User: The target is a CdiI immunity protein domain-containing protein from Gammaproteobacteria, possibly a single domain of it: MESYKLIKSVLGGIYGAQLGLDDEEAIAAFRKDLQHEPFRKGIETELKKAFGDESLSWEKLMDDCEVSFFETEEEAKSVAKEFLWDVVFPAD
The starting nanobody is: AVQLQASGGGFVQPGGSLRLSCAASGFTSSLDNDGWFRQAPGKEREFVSYILLSVGFAYYADSVKGRFTISRDNSKNTVYLQMNSLRAEDTATYYCAKETTSIPGGITDTYLYWGQGTQVTVSS

Folding the sequences together gives this model.
Amino acid sequence: MESYKLIKSVLGGIYGAQLGLDDEEAIAAFRKDLQHEPFRKGIETELKKAFGDESLSWEKLMDDCEVSFFETEEEAKSVAKEFLWDVVFPAD
Amino acid sequence: AVQLQASGGGFVQPGGSLRLSCAASGFTSSLDNDGWFRQAPGKEREFVSYILLSVGFAYYADSVKGRFTISRDNSKNTVYLQMNSLRAEDTATYYCAKETTSIPGGITDTYLYWGQGTQVTVSS
Repeated sequence: MESYKLIKSVLGGIYGAQLGLDDEEAIAAFRKDLQHEPFRKGIETELKKAFGDESLSWEKLMDDCEVSFFETEEEAKSVAKEFLWDVVFPAD
Repeated sequence: AVQLQASGGGFVQPGGSLRLSCAASGFTSSLDNDGWFRQAPGKEREFVSYILLSVGFAYYADSVKGRFTISRDNSKNTVYLQMNSLRAEDTATYYCAKETTSIPGGITDTYLYWGQGTQVTVSS
């Protein structure tokens, strides 16, 4: 299996810069897809792995998916948390 | 408003193949999701397949996995259902549907726009 296939699909297909969506529009589109349980389960599994994976560069992944360029890994991971983790696993 | 037209139904022998088409008019977004559902007389409408277009994620009911394939031709604004190895239990009216907004509920309840059905009959 390719690593993080569903995460890459979300980053490129929803958060890709060429789509022209603002953050609110992109998050709403992602939430719509998350209503489909088989997709949600797959994303949950990948996110739990990815956010614990010390070998994953969020800076590189976000750039490869054409989301944005970030100067630091810390900034990239923070934005990835906002766009992915916080949407899928919202705090109360 | 979105209008959907399903076509491609017909009569086939068991083991045969059909390709259903669902042409959309009024379509405006690659973020819309498409689905196929079916209903036999006297039964509830049942889920067959959906595709989440923005992420390219396709999902199938267990009863059709490995036999049916959902796809989309963006240039024609048309969604297809390729049905292979057809069985008598696949006999039904097939409906295509489009999900354009987030709405709480079951999978059938999230699809707001529905096409006219097309009849598939697998003779046994």
How does it sit on the target?

Reply: It lies against a mostly helical surface, chiefly through CDR2. Numbering runs sequentially along each chain and follows no antibody scheme. Binder Leu52, Val55 and Phe57 gather around target Phe39. Leu52 also meets target Asp33 and His36, Val55 meets Ser9, Val10 and Ile14, and Phe57 meets Leu6 and Pro38.

Around them, binder Tyr50 rests on target His36, Tyr59 on Pro38, and Leu31 on Leu21 and Ala29. Binder Asn33 and Ser54 hydrogen-bond to target Asp33, while binder Glu99 touches target Lys32 and hydrogen-bonds to His36. All structures and binding changes here are computed predictions, not measurements.

User: What do p.Val55Ala and p.Tyr59Leu do in the binder's CDR2?

Reply: They are predicted to destabilize the complex greatly. Alanine offers much less than valine to the hydrophobic patch at target Val10, Ile14 and Phe39, and leucine replaces the ring beside Pro38. No reliable pose emerges, so the new contacts are unknown, and neither mutation can be blamed alone.

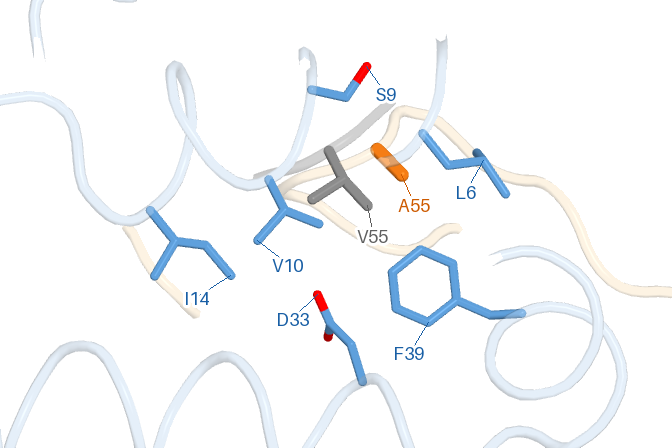
Binder p.Val55Ala, with the old side chain gray, the new one orange, and target residues including Val10, Ile14 and Phe39 blue. Only one of the repeated predictions is pictured each time, with dashes for its possible hydrogen bonds; the text goes by what most predictions agree on, which may be fewer bonds.

User: What about p.Leu52Gly with p.Pro104Gln in CDR3?

Reply: This candidate ranks far worse than the start. Glycine removes the side chain that lies against target Asp33, His36 and Phe39, whereas binder Pro104 has no lasting contact to lose. That points tentatively to position 52, though the binder's placement is uncertain.

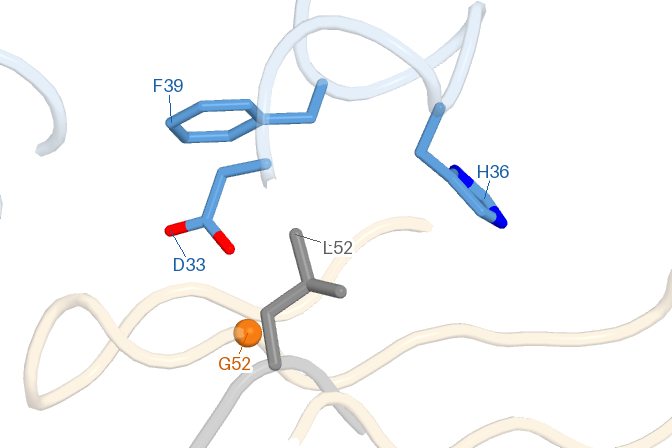
Binder p.Leu52Gly with target Asp33, His36 and Phe39.

User: And p.Leu52Arg together with p.Ile107Thr?

Reply: Predicted affinity is far lower than for the start, with no dependable pose. Binder Ile107, in CDR3, makes no regular contact. A long, charged arginine may fit poorly in leucine's place beside target Phe39, even with the acidic target Asp33 nearby.

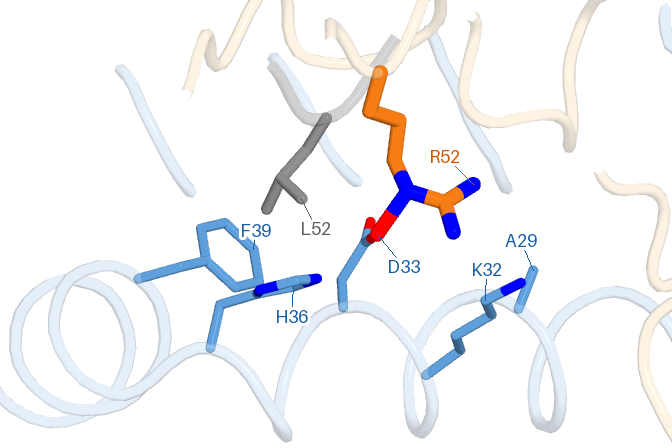
Binder p.Leu52Arg with target Lys32, Asp33, His36 and Phe39.

User: How do p.Ser30Arg in CDR1 and p.Tyr50Phe in CDR2 fare?

Reply: The modelled interface improves, making this the best design so far. Binder Arg30 reaches target Leu19, where the short serine has no steady partner. Phe50 lacks tyrosine's hydroxyl but keeps a ring on target His36. Arginine's reach may help, although the two effects are not separated.

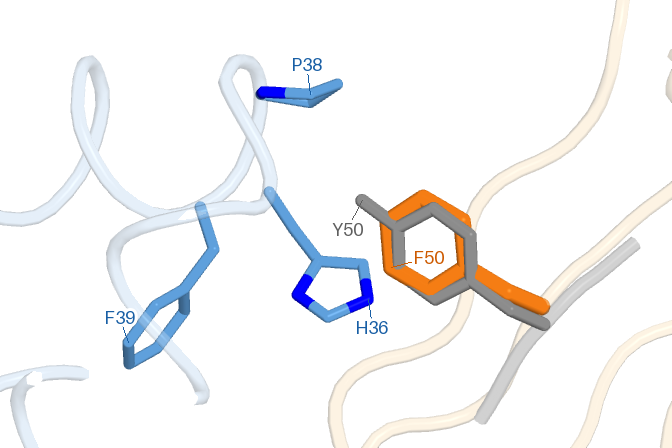
Binder p.Tyr50Phe with target His36, Pro38 and Phe39.

User: Building on that, what does p.Phe57Gly do?

Reply: It ranks far worse. The ring's contacts with target Leu6, Pro38 and Phe39 vanish, and binder Val55 loses target Ile14. Binder Tyr59 picks up Phe39 and Arg30 bonds to the target Leu19 backbone, but these apparently cannot replace so much nonpolar packing.

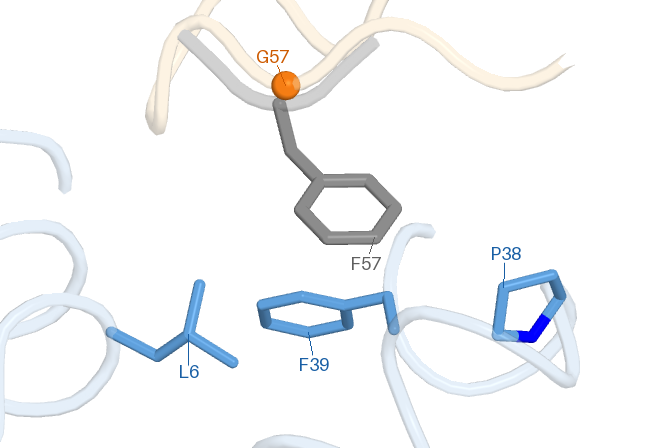
Binder p.Phe57Gly with target Leu6, Pro38 and Phe39.

User: What happens with p.Ser54Thr?

Reply: Predicted affinity is lower than for the best design so far. Threonine keeps serine's hydrogen bond to target Asp33, but binder Leu31 loses target Ala29. The added methyl may be awkward to accommodate, though the contacts do not establish that.

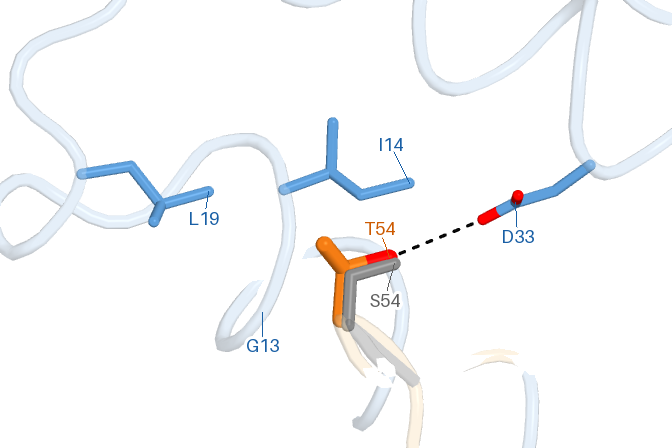
Binder p.Ser54Thr with target Gly13, Ile14, Leu19 and Asp33.

User: How about p.Phe57Tyr plus p.Tyr59Ile?

Reply: The modelled interface deteriorates. Binder Tyr57 still covers target Leu6, Pro38 and Phe39, while position 59 trades Pro38 for His36. New contacts elsewhere with target Ala28, Lys32 and Gln35 do not compensate. The cost could come from a hydroxyl in a nonpolar patch or from losing the ring at 59.

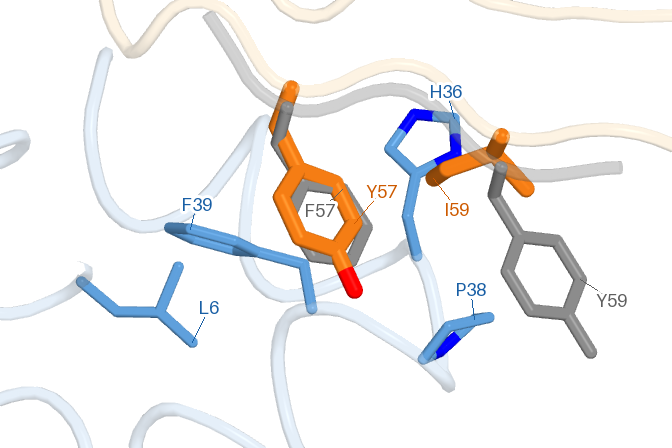
Binder p.Phe57Tyr and p.Tyr59Ile with target Leu6, His36, Pro38 and Phe39.

User: What is the effect of p.Leu53Gly in CDR2?

Reply: It is predicted to stabilize the complex greatly and is carried into the best design so far. Neither leucine nor glycine consistently touches the target. Elsewhere, binder Tyr59 gains packing and a hydrogen bond with target His36, while Arg30 leaves target Leu19. The benefit seems indirect: glycine permits backbone angles that other residues resist, which may let the loop seat its neighbours better.

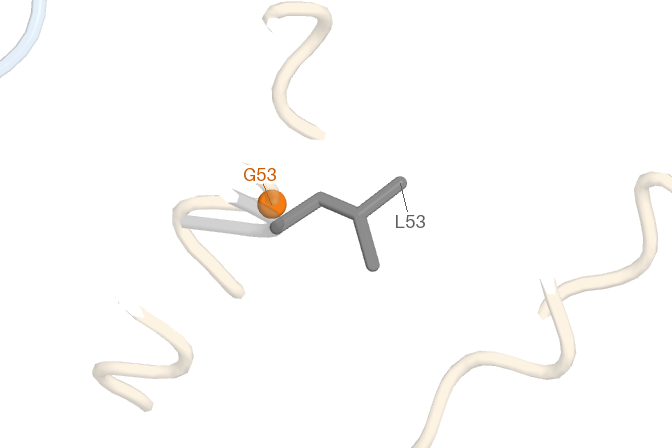
Binder p.Leu53Gly, with no target residue close enough to draw.

User: From there, what about p.Phe57Val and, in CDR3, p.Glu99Tyr?

Reply: The pair ranks far worse. Binder Val57 only grazes target Leu6 and loses Pro38 and Phe39. Tyr99 gives up glutamate's hydrogen bond to target His36 and hardly reaches Lys32. Binder Tyr59 also loses its His36 bond. Both mutated sites shed contacts, so both may contribute.

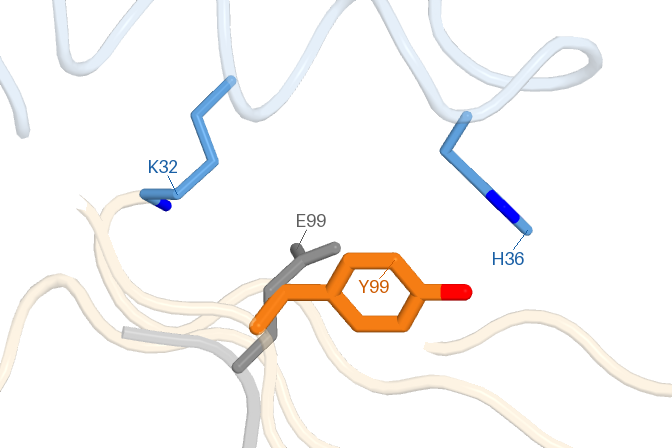
Binder p.Glu99Tyr with target Lys32 and His36.

User: And p.Ser54Leu with p.Thr108Phe?

Reply: Predicted affinity is lower. Binder Leu54 lies against target Ile14 and Leu19 but cannot make serine's hydrogen bond to Asp33, and binder Tyr59 loses target His36. Position 108 in CDR3 has no stable contact either way. Extra hydrophobic packing seems a poor trade for the small polar serine.

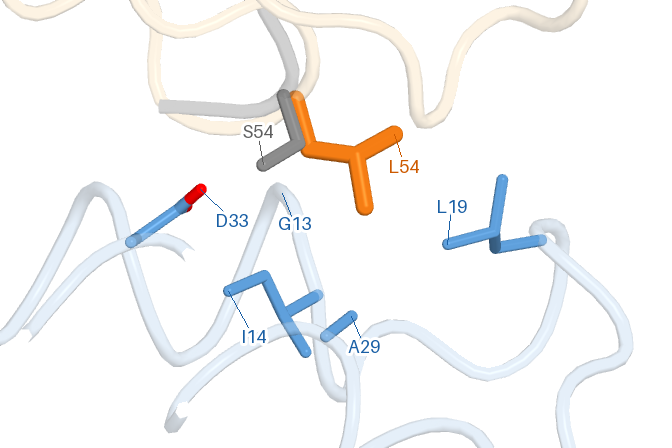
Binder p.Ser54Leu with target Ile14, Leu19 and Asp33.

User: What do p.Val55Trp and p.Gly106Lys give?

Reply: They are predicted to destabilize the complex. Binder Trp55 gains target Gly13 and Asp33 but loses Val10, while binder Leu52 and Ser54 both lose their hold on target Asp33. The bulky indole may displace its neighbours. Lys106 in CDR3, like the glycine it replaces, has no steady partner.

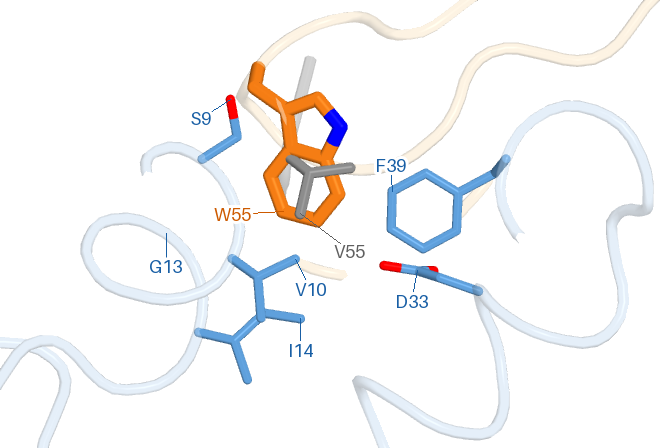
Binder p.Val55Trp with target Val10, Gly13, Ile14, Asp33 and Phe39.

User: How does p.Leu52His with p.Gly106Leu compare?

Reply: The modelled interface deteriorates sharply, and the pose is too uncertain to assign contacts. Histidine is flatter and more polar than leucine, so it may not fill the same space against target Asp33, His36 and Phe39. A contribution from the CDR3 mutation remains possible.

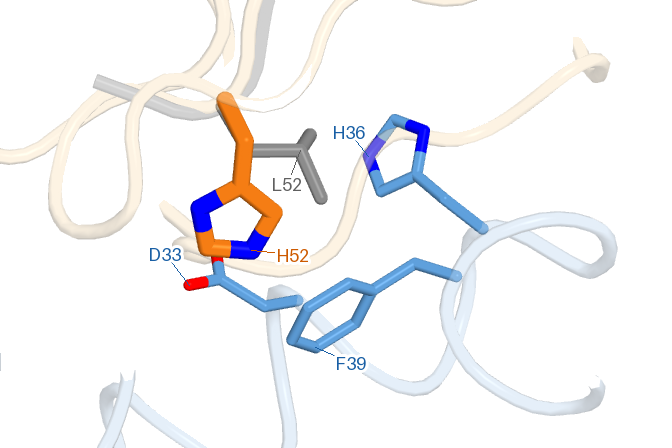
Binder p.Leu52His, laid onto the earlier design's pose, with target Asp33, His36 and Phe39.

User: What about p.Asn33Asp in CDR1 with p.Phe50Tyr?

Reply: This candidate ranks better and becomes the best design so far. Binder position 33 exchanges a hydrogen bond to target Asp33 for a salt bridge with target Lys32, which may outweigh having two aspartates close together. The restored Tyr50 stays on target His36. Binder Arg30 now bonds to the target Gly13 backbone, and the binder Gly105 backbone to target Glu25, while Tyr59 loses target His36 and Leu31 loses target Leu21. The credit belongs to the pair.

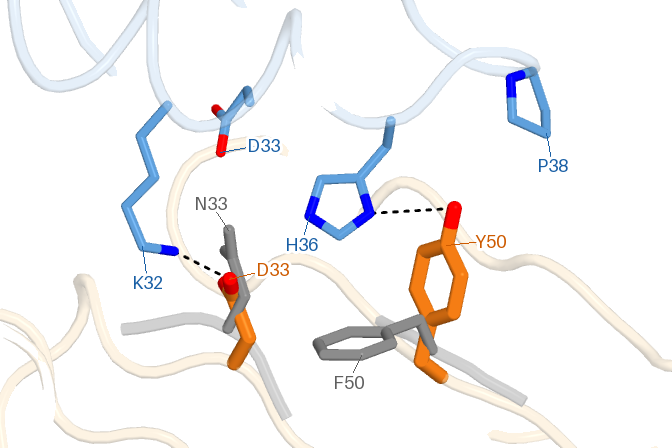
Binder p.Asn33Asp and p.Phe50Tyr with target Lys32, Asp33, His36 and Pro38.

User: On that design, what do p.Ser54Gly and p.Tyr59Gln do?

Reply: Predicted affinity is lower. Binder Ser54 here touches target Ile14 and bonds to target Asp33, whereas glycine merely brushes Ser9 and Gly13. Gln59 keeps tyrosine's contact with target Pro38. The missing serine hydroxyl is a plausible cause, as is the missing ring.

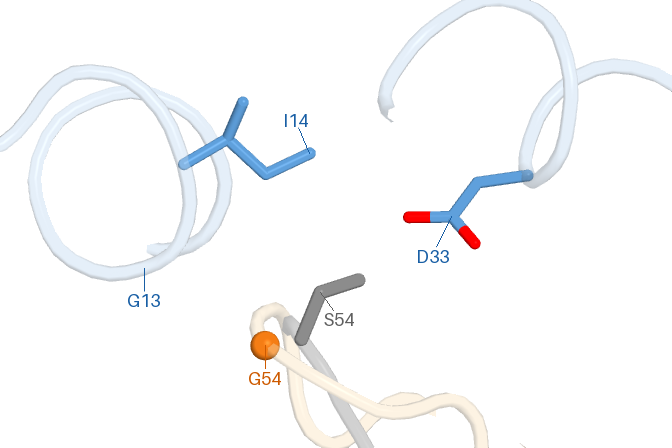
Binder p.Ser54Gly with target Gly13, Ile14 and Asp33.

User: And p.Phe57Val combined with p.Gly105Asn?

Reply: Together they are predicted to destabilize the complex strongly. Valine retains only target Leu6 of the ring's partners, and Asn105 in CDR3 loses the backbone bond to target Glu25. Binder Tyr59 gains packing and a hydrogen bond with target Phe39, apparently too little to compensate.

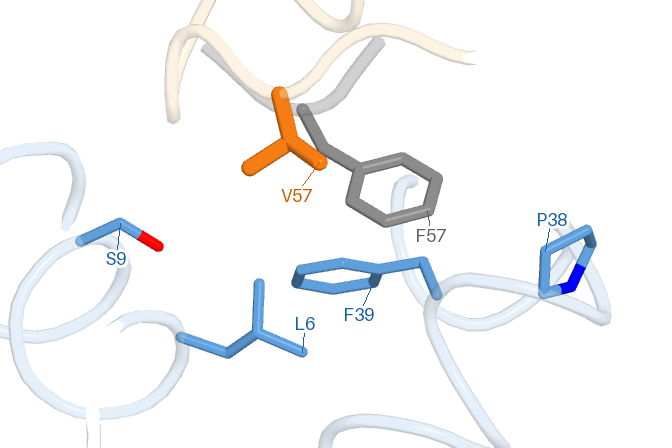
Binder p.Phe57Val with target Leu6, Ser9, Pro38 and Phe39.

User: What does p.Phe57Met do alone?

Reply: It ranks far worse. Methionine keeps target Pro38 and Phe39 but misses Leu6, and binder Gly105 loses its bond to target Glu25. A flexible chain probably cannot match the broad face of a ring.

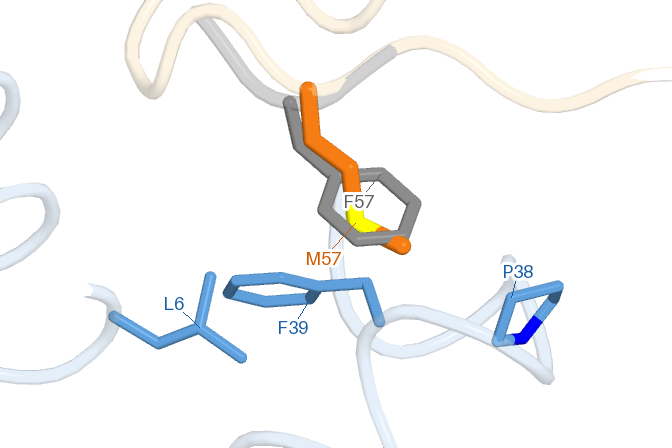
Binder p.Phe57Met with target Leu6, Pro38 and Phe39.

User: And p.Phe57Leu?

Reply: Predicted affinity is far lower than for the best design so far. Leucine keeps target Leu6 but misses Pro38 and Phe39, the reverse of methionine, and the binder's Gly105 bond goes again. This suggests that hydrophobicity is not enough and the side chain must span the whole patch.

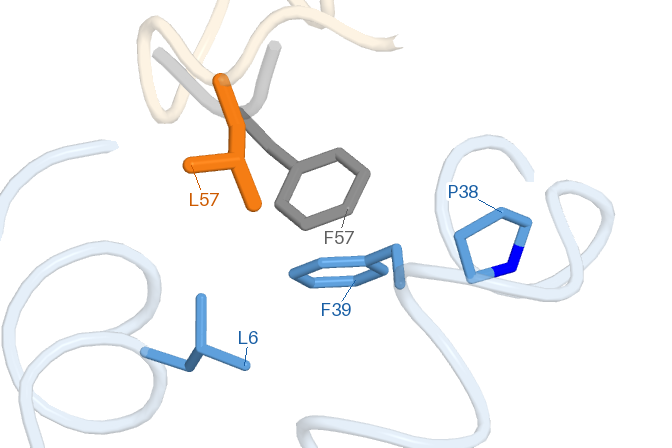
Binder p.Phe57Leu with target Leu6, Pro38 and Phe39.

User: How do p.Tyr59Ala and p.Gly106Ala fare?

Reply: The modelled interface deteriorates greatly. Binder Ala59 scarcely reaches target Pro38, where tyrosine rests. Ala106 loses glycine's faint contacts with target Glu24, Glu25 and Ala28, and the neighbouring Gly105 bond disappears. Lost packing and a less flexible CDR3 could both matter.

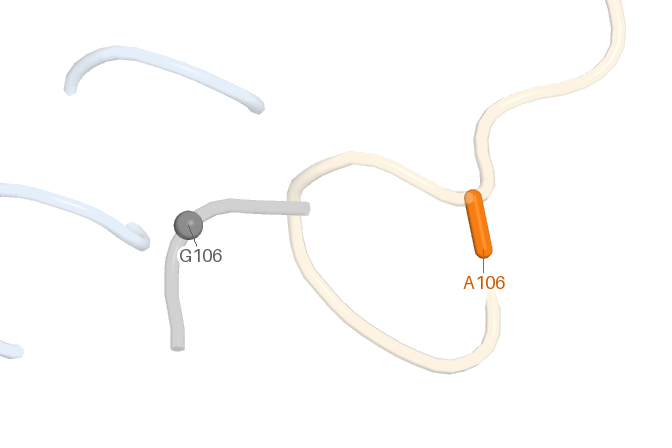
Binder p.Gly106Ala, with the old binder laid onto the new pose and no target residue close enough to draw.

User: What about p.Ile103Arg and p.Pro104Asn in CDR3?

Reply: This candidate ranks worse. Binder Ile103 lies against target Glu25 and Ala29, but arginine finds no lasting partner despite its complementary charge. Position 104 shifts its light touch from target Glu25 to Gln35, and the binder's Gly105 bond is lost, suggesting that the loop rearranges.

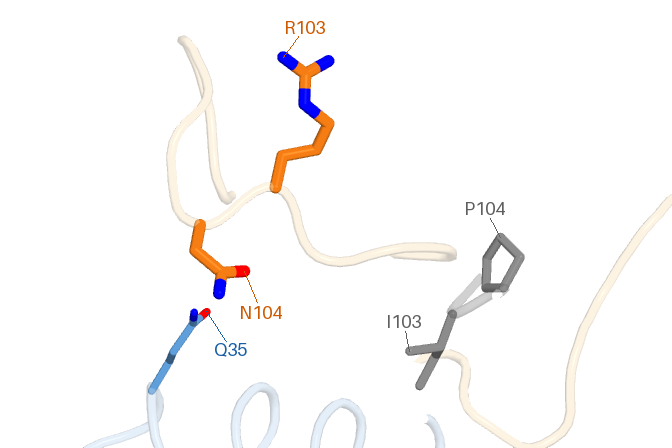
Binder p.Ile103Arg and p.Pro104Asn with target Gln35, the old binder laid onto the new pose.

User: Which design is best overall?

Reply: It carries p.Ser30Arg, p.Asn33Asp and p.Leu53Gly, with position 50 back at tyrosine. It ranks far better than the start and its interface is predicted with confidence, though real binding is unknown.
Its sequence is: AVQLQASGGGFVQPGGSLRLSCAASGFTSRLDDDGWFRQAPGKEREFVSYILGSVGFAYYADSVKGRFTISRDNSKNTVYLQMNSLRAEDTATYYCAKETTSIPGGITDTYLYWGQGTQVTVSS

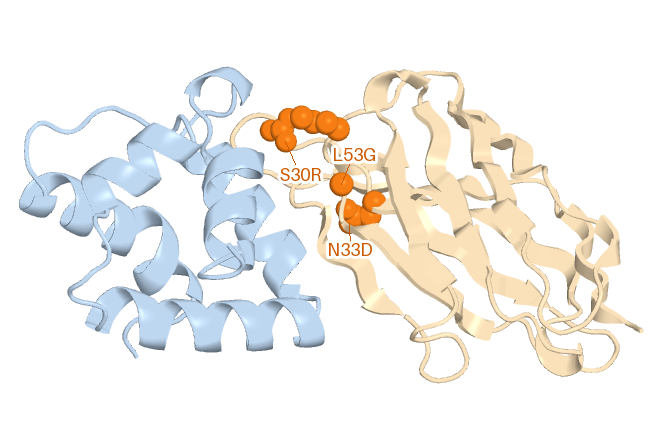
The whole final complex, with the target pale blue, the binder pale orange, and side chains that differ from the start as orange spheres.

User: What does this target want from a binder?

Reply: The predictions favor a closely fitted hydrophobic CDR2 around target Phe39: leucine at binder position 52, a compact valine at 55, and phenylalanine at 57 spanning target Leu6, Pro38 and Phe39. They also favor glycine at 53 and a small serine at 54 bonding to target Asp33. Single mutations support the choices at 53, 54 and 57, while the rest are inferred from pairs.

Around that core, the favored binder has aromatic rings at 50 and 59 against target His36 and Pro38, arginine at 30, and aspartate at 33 facing target Lys32. Its CDR3 keeps Ile103 and the Gly105 backbone against target Glu25. The predictions argue against glycine or polar residues at 52, shrinking or greatly enlarging 55, removing the ring at 57, and swapping the serine at 54 for something bulkier.